The target is a relaxase from an unclassified Candidatus Epulonipiscium, possibly a single domain of it, and the binder is a 112-residue nanobody, numbered sequentially. Every structure and effect reported here is computed rather than measured.

Target: MENQIKQLTELQTQLRIYGRTKEIYVTFSKARNKDKFIRENYGAEGQVMLHETSKKYLNTYKKEHGSVPSSKEIKAILEGLQTNKAIKYEEYKNIKAERDEITRLHVNLQKIISPPNKQQTRTDVHEK

Starting design: EVQLVESGGGLVQAGGSLRLSCVASGIDISTAWLAWYRQPPGNERDWVATILGELAVYADSVKGRFTVSRDNAKNTLYLQMNSLEPEDTATYYCWDQYRNIWGQGTLVTVSS

Predicted complex (target, then binder):
């Protein structure tokens, strides 16, 4: 689940970069003197490189998965996964609290069952 | 007000290392589109590196030697420069592409 969220978040980032850099990439590709273009347009060289990097990522993703989801689809999937993670984390917290309570009751019961002395050992030092 | 302030420049021997800082105020660098440029003495500003999100890209001349990173808690962009060469001598600038805001620059001199 957490790896899936990380992968989809990276995909979302790559799609955003691809889209935001496409216009200057196309303009650069059509320029007659590309060296002059980058000298006259701060940011062009970095954006062209970002576009090529994101394009390679998305082509690899499409090859491995068949298609690239839209930004809206990715956002919806991420919201669902993050909601499920929050629900499972609350379930974990409740289970842990119940386990800790049962452990405490078990220790207390052993003190009652073996009152004179002990056979027992100790209280938990765990907290949190 | 939005400001970018570079620091960490200085004199270093060839083969040495230096880390530049760009402290931002008035913007959140975790979402900013930031770049490093450098201007050798008497020359135009050259692109060094760009970072957007977790993706960083580098000019061929610095690839493998320079690394961009950021510390969102300190709102600071870093440029780690290793294996420095005399041709890396320049004033280094931090640039916010969206706002077209430049820092004042920090001078790096690499002696042979």
């Amino acid at each position: 689940m957490e790896n899936q969220i990380k992968q989809l978040t990276e995909l979302q980032t790559q799609l955003r970069i691809y889209g935001r850099t496409k216009e200057i990439y196309v303009t650069f590709s059509k320029a007659r003197n590309k060296d002059k273009f980058i000298r006259e347009n701060y940011g062009a060289e970095g954006q062209v490189m970002l576009h090529e990097t994101s394009k390679k990522y998305l082509n690899t993703y499409k090859k491995e998965h068949g298609s690239v989801p839209s930004s809206k689809e990715i956002k919806a999937i991420l919201e669902g996964l993050q909601t499920n993670k929050a629900i499972k984390y609350e379930e974990y917290k409740n289970i842990k609290a119940e386990r800790d309570e049962i452990t405490r009751l078990h220790v207390n019961l052993q003190k009652i069952i073996s009152p004179p002395n002990k056979q027992q050992t100790r209280t938990d030092v765990h907290e949190k | 007000e939005v400001q970018l302030v570079e620091s960490g420049g200085g004199l270093v021997q060839a083969g040495g290392s230096l880390r530049l800082s760009c402290v931002a105020s008035g913007i959140d660098i975790s979402t900013a589109w930031l770049a490093w440029y450098r201007q050798p003495p008497g020359n135009e500003r050259d692109w060094v590196a760009t970072i957007l999100g977790e993706l960083a890209v580098y000019a061929d001349s610095v690839k493998g030697r320079f690394t961009v990173s950021r510390d969102n808690a300190k709102n600071t962009l870093y440029l780690q420069m290793n294996s420095l060469e005399p041709e890396d001598t320049a004033t280094y600038y931090c640039w916010d592409q969206y706002r077209n805001i430049w820092g004042q620059g920090t001078l790096v001199t690499v002696s042979s």

The nanobody sits against two helical stretches and a loop. Its W33 lies on target R20, T21, Q47 and L50, while CDR2 residues L52, L55 and V57 cover target I17, M49, L50 and T53. In CDR3, Q97 meets target Q47 and Y98 hydrogen-bonds to target R20. Binder Y37, R45, W95 and W102 surround target loop residue Y42, and framework W47 rests on target E45, G46 and M49.

Each trial applies several swaps to the parent, the best design so far.

## Trial 1

The binding prediction for L52G/L55I/V57Y is a large loss. No reliable pose emerges. Removing the leucine against target I17 or crowding target M49 and L50 with tyrosine could be responsible.

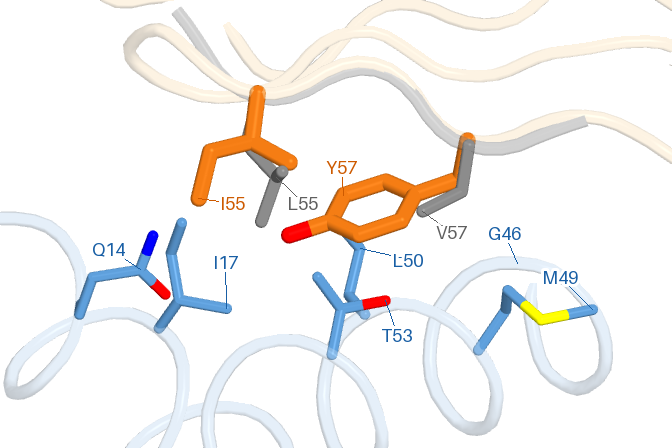
V57Y and L55I laid onto the parent's pose near target I17, M49 and L50, with old side chains gray, new ones orange and target residues blue. In every panel, a dashed line is a polar contact in that particular model; a bond that most other predictions lack is treated as absent in the text.

## Trial 2

In the L52K/L55Y/V57N variant, predicted recognition of the target is far poorer. Placement is again uncertain. Charged and polar groups probably suit the greasy surface of target I17, M49 and L50 badly.

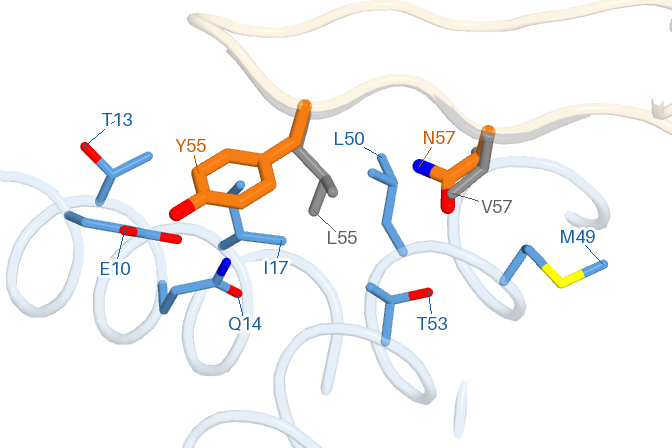
V57N and L55Y laid onto the parent's pose near target I17, M49 and L50.

## Trial 3

The W33F/L52S/Q97Y variant is expected to bind about as tightly as the parent, which stays. F33 loses target T21, while S52 and Y97 add hydrogen bonds to target R20 and Q47, respectively. These changes may offset one another.

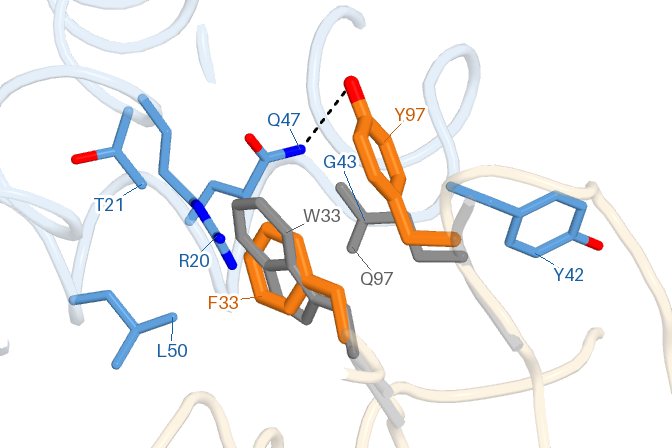
W33F and Q97Y with target R20, T21, Q47 and L50.

## Trial 4

Were the binder to take on L55K/V57I/Y58W, the modelled result would be a severe loss of binding. With no dependable pose, the cause is open, though lysine brings charge where leucine covered target I17 and L50.

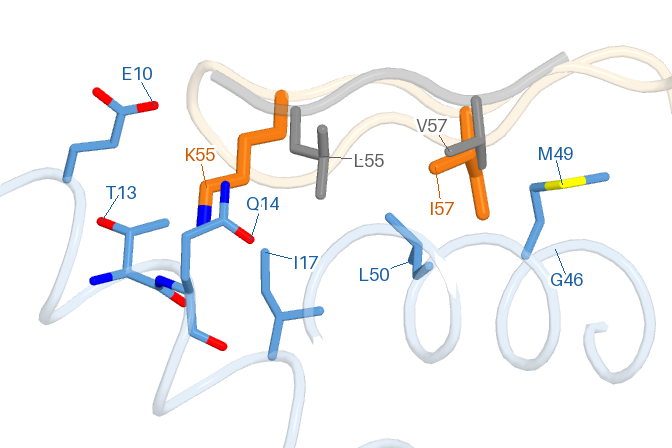
L55K and V57I laid onto the parent's pose near target I17, M49 and L50.

## Trial 5

Introducing A32E/W33F/L52A increases predicted affinity, and this becomes the parent. F33 keeps all of tryptophan's partners and adds target I17, which A52 still touches. E32 makes no lasting contact. The two smaller neighbours may fit the helices more closely.

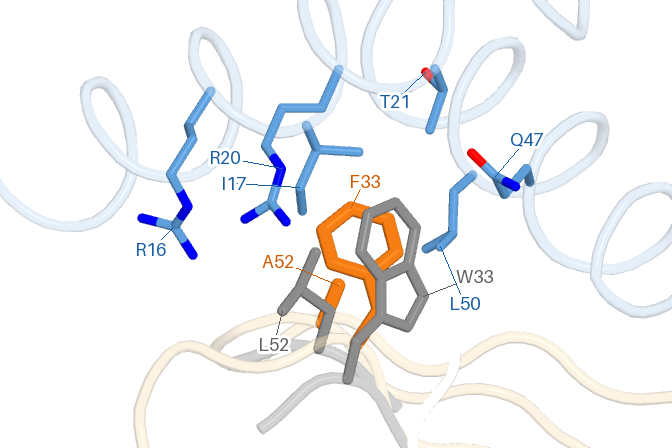
W33F and L52A with target I17, R20, Q47 and L50.

## Trial 6

The computed call for L55F/V57Y/Y98N is a large loss, with no convincing pose. Binder Y98 only grazes target R20 in this parent, so suspicion falls on the two rings replacing compact side chains against target L50.

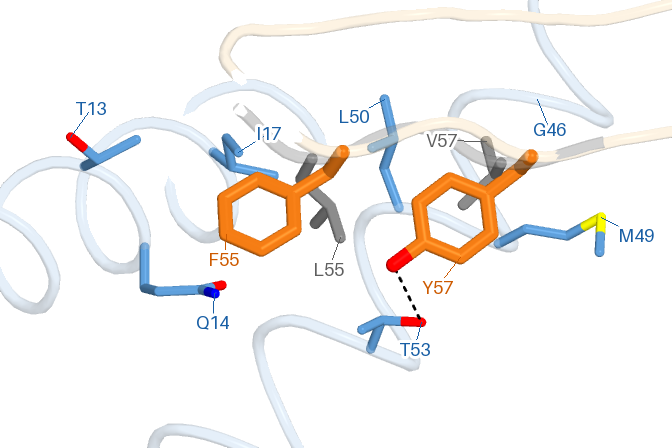
V57Y and L55F with target I17, M49 and L50.

## Trial 7

With F33E/L55P/V57S, modelled recognition is much poorer. The binder finds no settled position, plausibly because all three side chains covering target L50 change together, two of them becoming charged or polar.

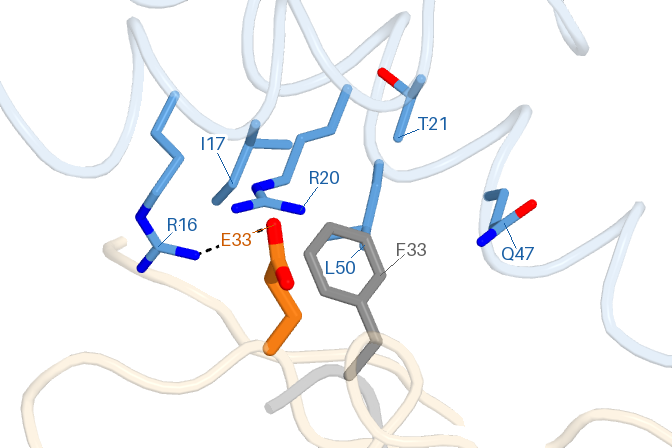
F33E with target I17, R20, Q47 and L50.

## Trial 8

The F33L/T50N/W95A variant is predicted to bind far less tightly than the parent. L33 retains only target L50, and A95 lets go of target Y42 and G43. Binder N50 hydrogen-bonds to the target G46 backbone and E32 forms a salt bridge with target R20, but these apparently cannot replace two aromatic rings.

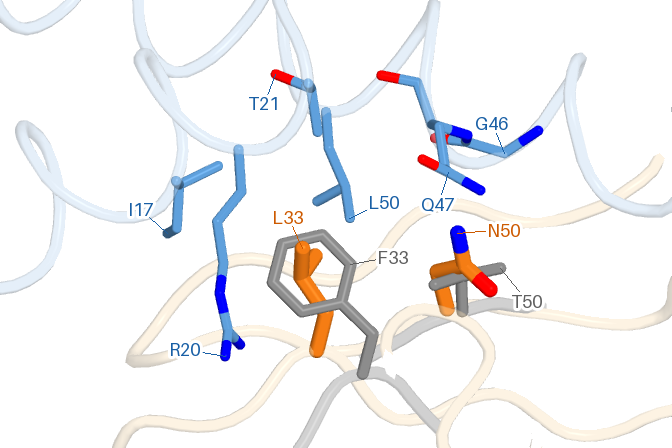
F33L and T50N with target R20, G46, Q47 and L50.

## Trial 9

Adopting G53N/L55V/Y98G should improve binding, by prediction, and the variant becomes the parent. Where glycine barely reached, binder N53 rests on target T13 and hydrogen-bonds to target R16. V55 keeps target I17 and L50 but releases T53, and G98 gives up a marginal contact. The new polar contact is a plausible contributor, though it is not tested alone.

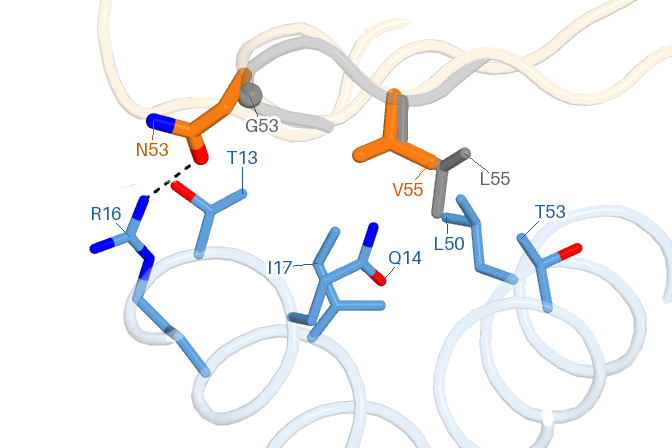
L55V and G53N with target T13, R16, I17 and L50.

## Trial 10

Introducing I29L/A35V/A56E leaves predicted affinity about unchanged, so the parent stays. None of these positions holds the target before or after. Elsewhere, salt bridges form with target R16, R20 and R39, while binder N53 loses its hydrogen bond and Q97 its packing.

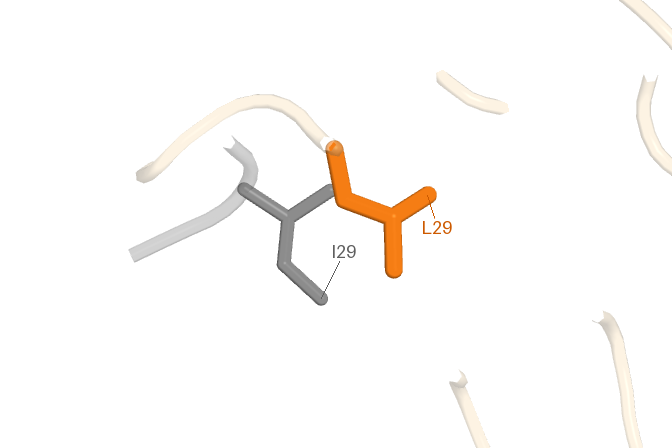
I29L, with no target residue close enough to draw.

## Trial 11

The binding prediction for V55I/W95I/Q97Y is a loss. I55 drops target L50, and I95 no longer reaches target Y42 or G43. Y97 touches target G43 and Q47 but lacks glutamine's hydrogen bond. As in trial 8, removing tryptophan thins the cover over the target loop.

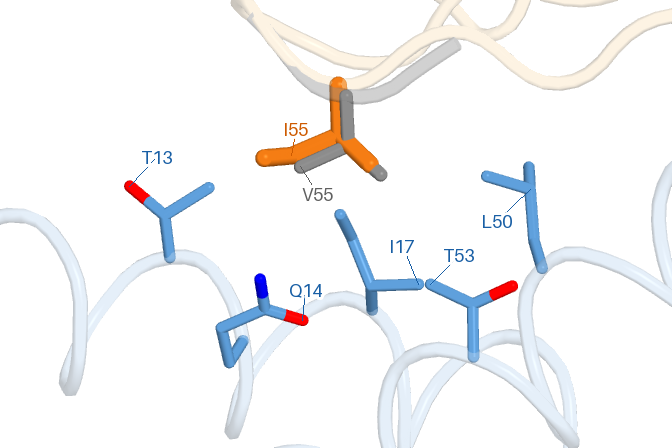
V55I with target I17, L50 and T53.

## Trial 12

In the N53F/V57I/Y58E variant, computed recognition is about intact, and the parent is kept. F53 trades the hydrogen bond for packing on target T13, R16 and I17. I57 keeps target M49 and L50, and E58 stays peripheral. Binder E54 gains target T13 while A52 and V55 lose target L50, perhaps an even exchange.

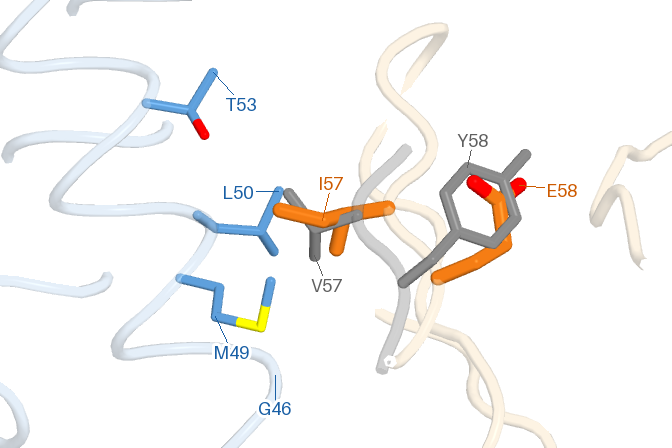
V57I and Y58E with target G46, M49 and L50.

## Trial 13

The F33W/A52L/Q97H variant is expected to bind much more weakly than the parent. W33 misses target L50, L52 keeps alanine's partners, and H97 loses the hydrogen bond to target Q47. Binder N53 also leaves target T13 and R16. The starting design accommodates W33 and L52, so their bulk may be a problem only in this setting.

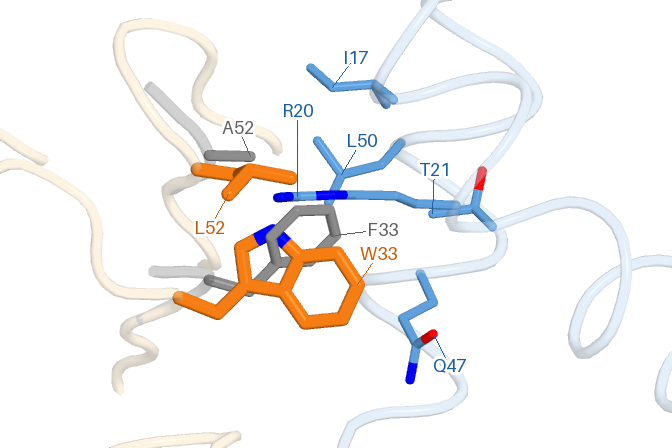
F33W and A52L with target I17, R20, Q47 and L50.

## Trial 14

Were the binder to carry F33H/A52V/V55A, the predicted result would be a large loss of binding. H33 exchanges broad packing for a hydrogen bond to target Q47, V52 loses target L50, and A55 only brushes the surface. The hydrophobic centre seems underfilled.

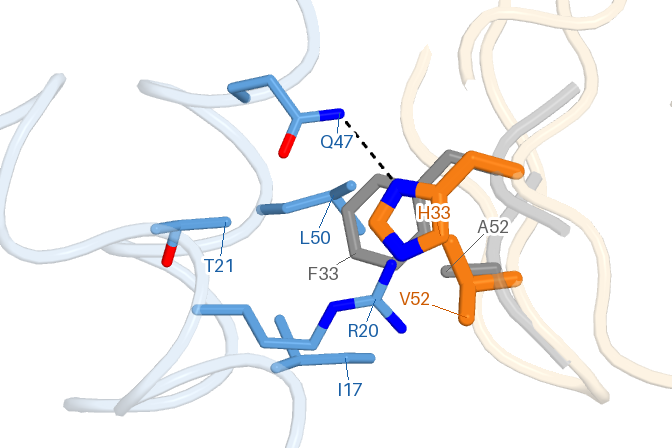
F33H and A52V with target I17, Q47 and L50.

## Trial 15

Introducing F33Y/V57I/Y58F decreases modelled affinity. Y33 loses target T21 and Q47, I57 loses target G46, and F58 remains marginal. Since I57 is tolerated in trial 12, the added hydroxyl at binder position 33 is the likelier cause.

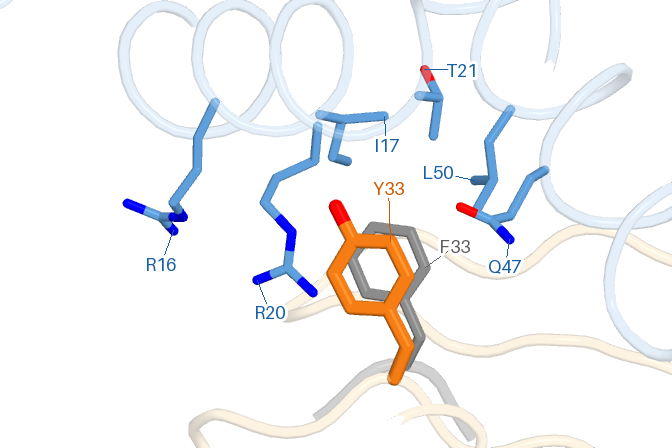
F33Y with target R20, T21, Q47 and L50.

## Trial 16

The computed call for F33W/A52Y/Q97R is a heavy loss, and no trustworthy pose results. All three side chains grow, which may overfill the space around target I17, Q47 and L50.

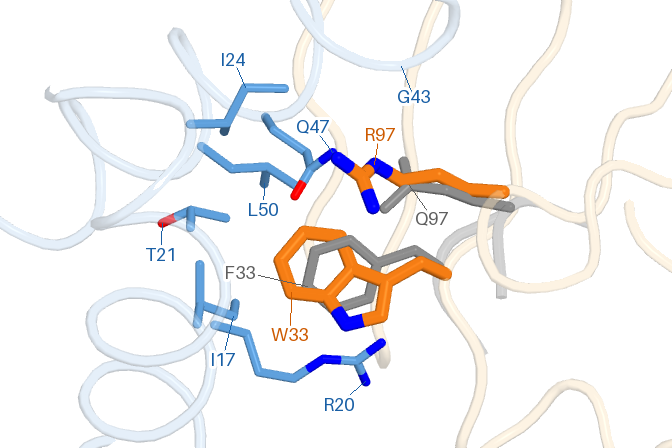
F33W and Q97R laid onto the parent's pose near target R20, Q47 and L50.

## Trial 17

With F33T/V55R/Q97N, predicted recognition is far poorer. T33 loses contact, and the shorter N97 cannot keep the hydrogen bond to target Q47. R55 forms a salt bridge with target E10 but leaves L50, and that outlying charge pair appears to be poor compensation.

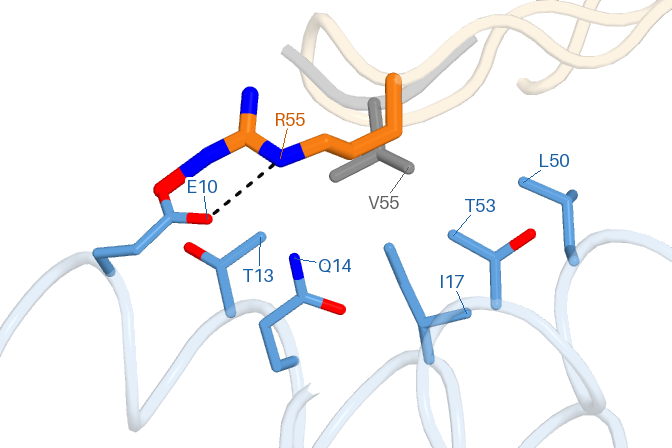
V55R with target E10, I17 and L50.

## Trial 18

The A52I/V55G/W95Q variant is modelled to bind far less tightly than the parent. I52 keeps alanine's partners, but G55 scarcely reaches target I17 and L50, and Q95 only skims target Y42 and G43. Binder N53 loses its contacts too. Weaker packing at both ends of the interface is a likely explanation.

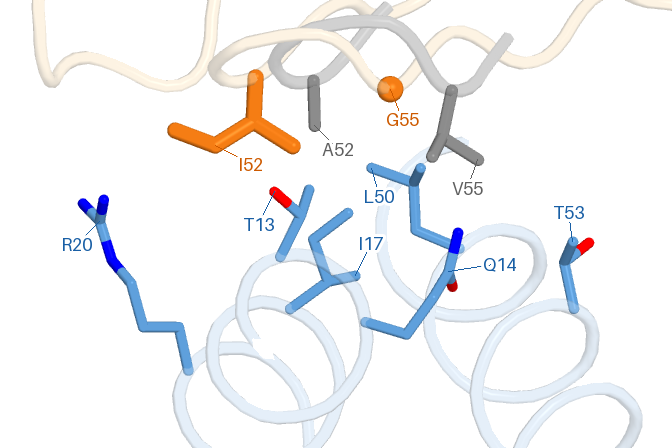
A52I and V55G with target I17, R20 and L50.

## The final design

The best design comes from trial 9 and carries A32E/W33F/L52A/G53N/L55V/Y98G. It has a confidently modelled interface and is predicted to bind far better than the start.

Final sequence: EVQLVESGGGLVQAGGSLRLSCVASGIDISTEFLAWYRQPPGNERDWVATIANEVAVYADSVKGRFTVSRDNAKNTLYLQMNSLEPEDTATYYCWDQGRNIWGQGTLVTVSS

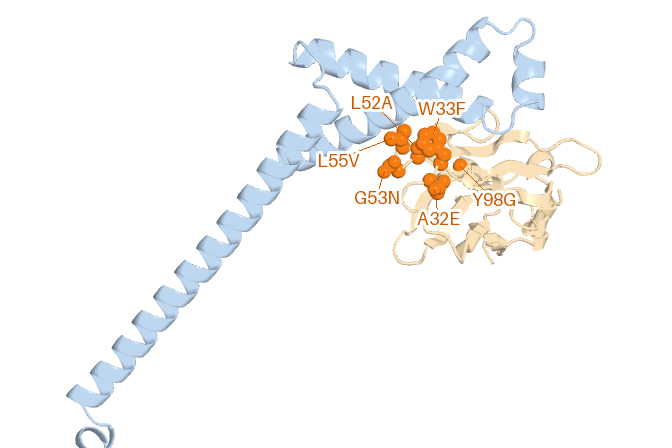
The whole final complex, with the target pale blue, the binder pale orange and side chains that differ from the start as orange spheres.

## What this target wants

The predictions favor close hydrophobic cover of target I17, M49 and L50: phenylalanine at binder position 33, a small residue such as alanine at 52, valine or leucine at 55, and valine or perhaps isoleucine at 57. Around target Y42 and G43 they favor keeping binder W95, with framework Y37, R45 and W102, while binder W47 covers the adjoining helix. Those framework residues are never varied.

At the edges, binder Q97 suits target Q47, and binder position 53 can meet target T13 and R16 with asparagine or possibly phenylalanine. Binder Y98 appears dispensable.

Because swaps always come in groups, individual preferences remain inferences. The predictions argue against polar or non-aromatic residues at binder position 33, charged, aromatic or tiny ones at 55, tyrosine at 57, replacing W95, and giving up central packing for an extra hydrogen bond or salt bridge.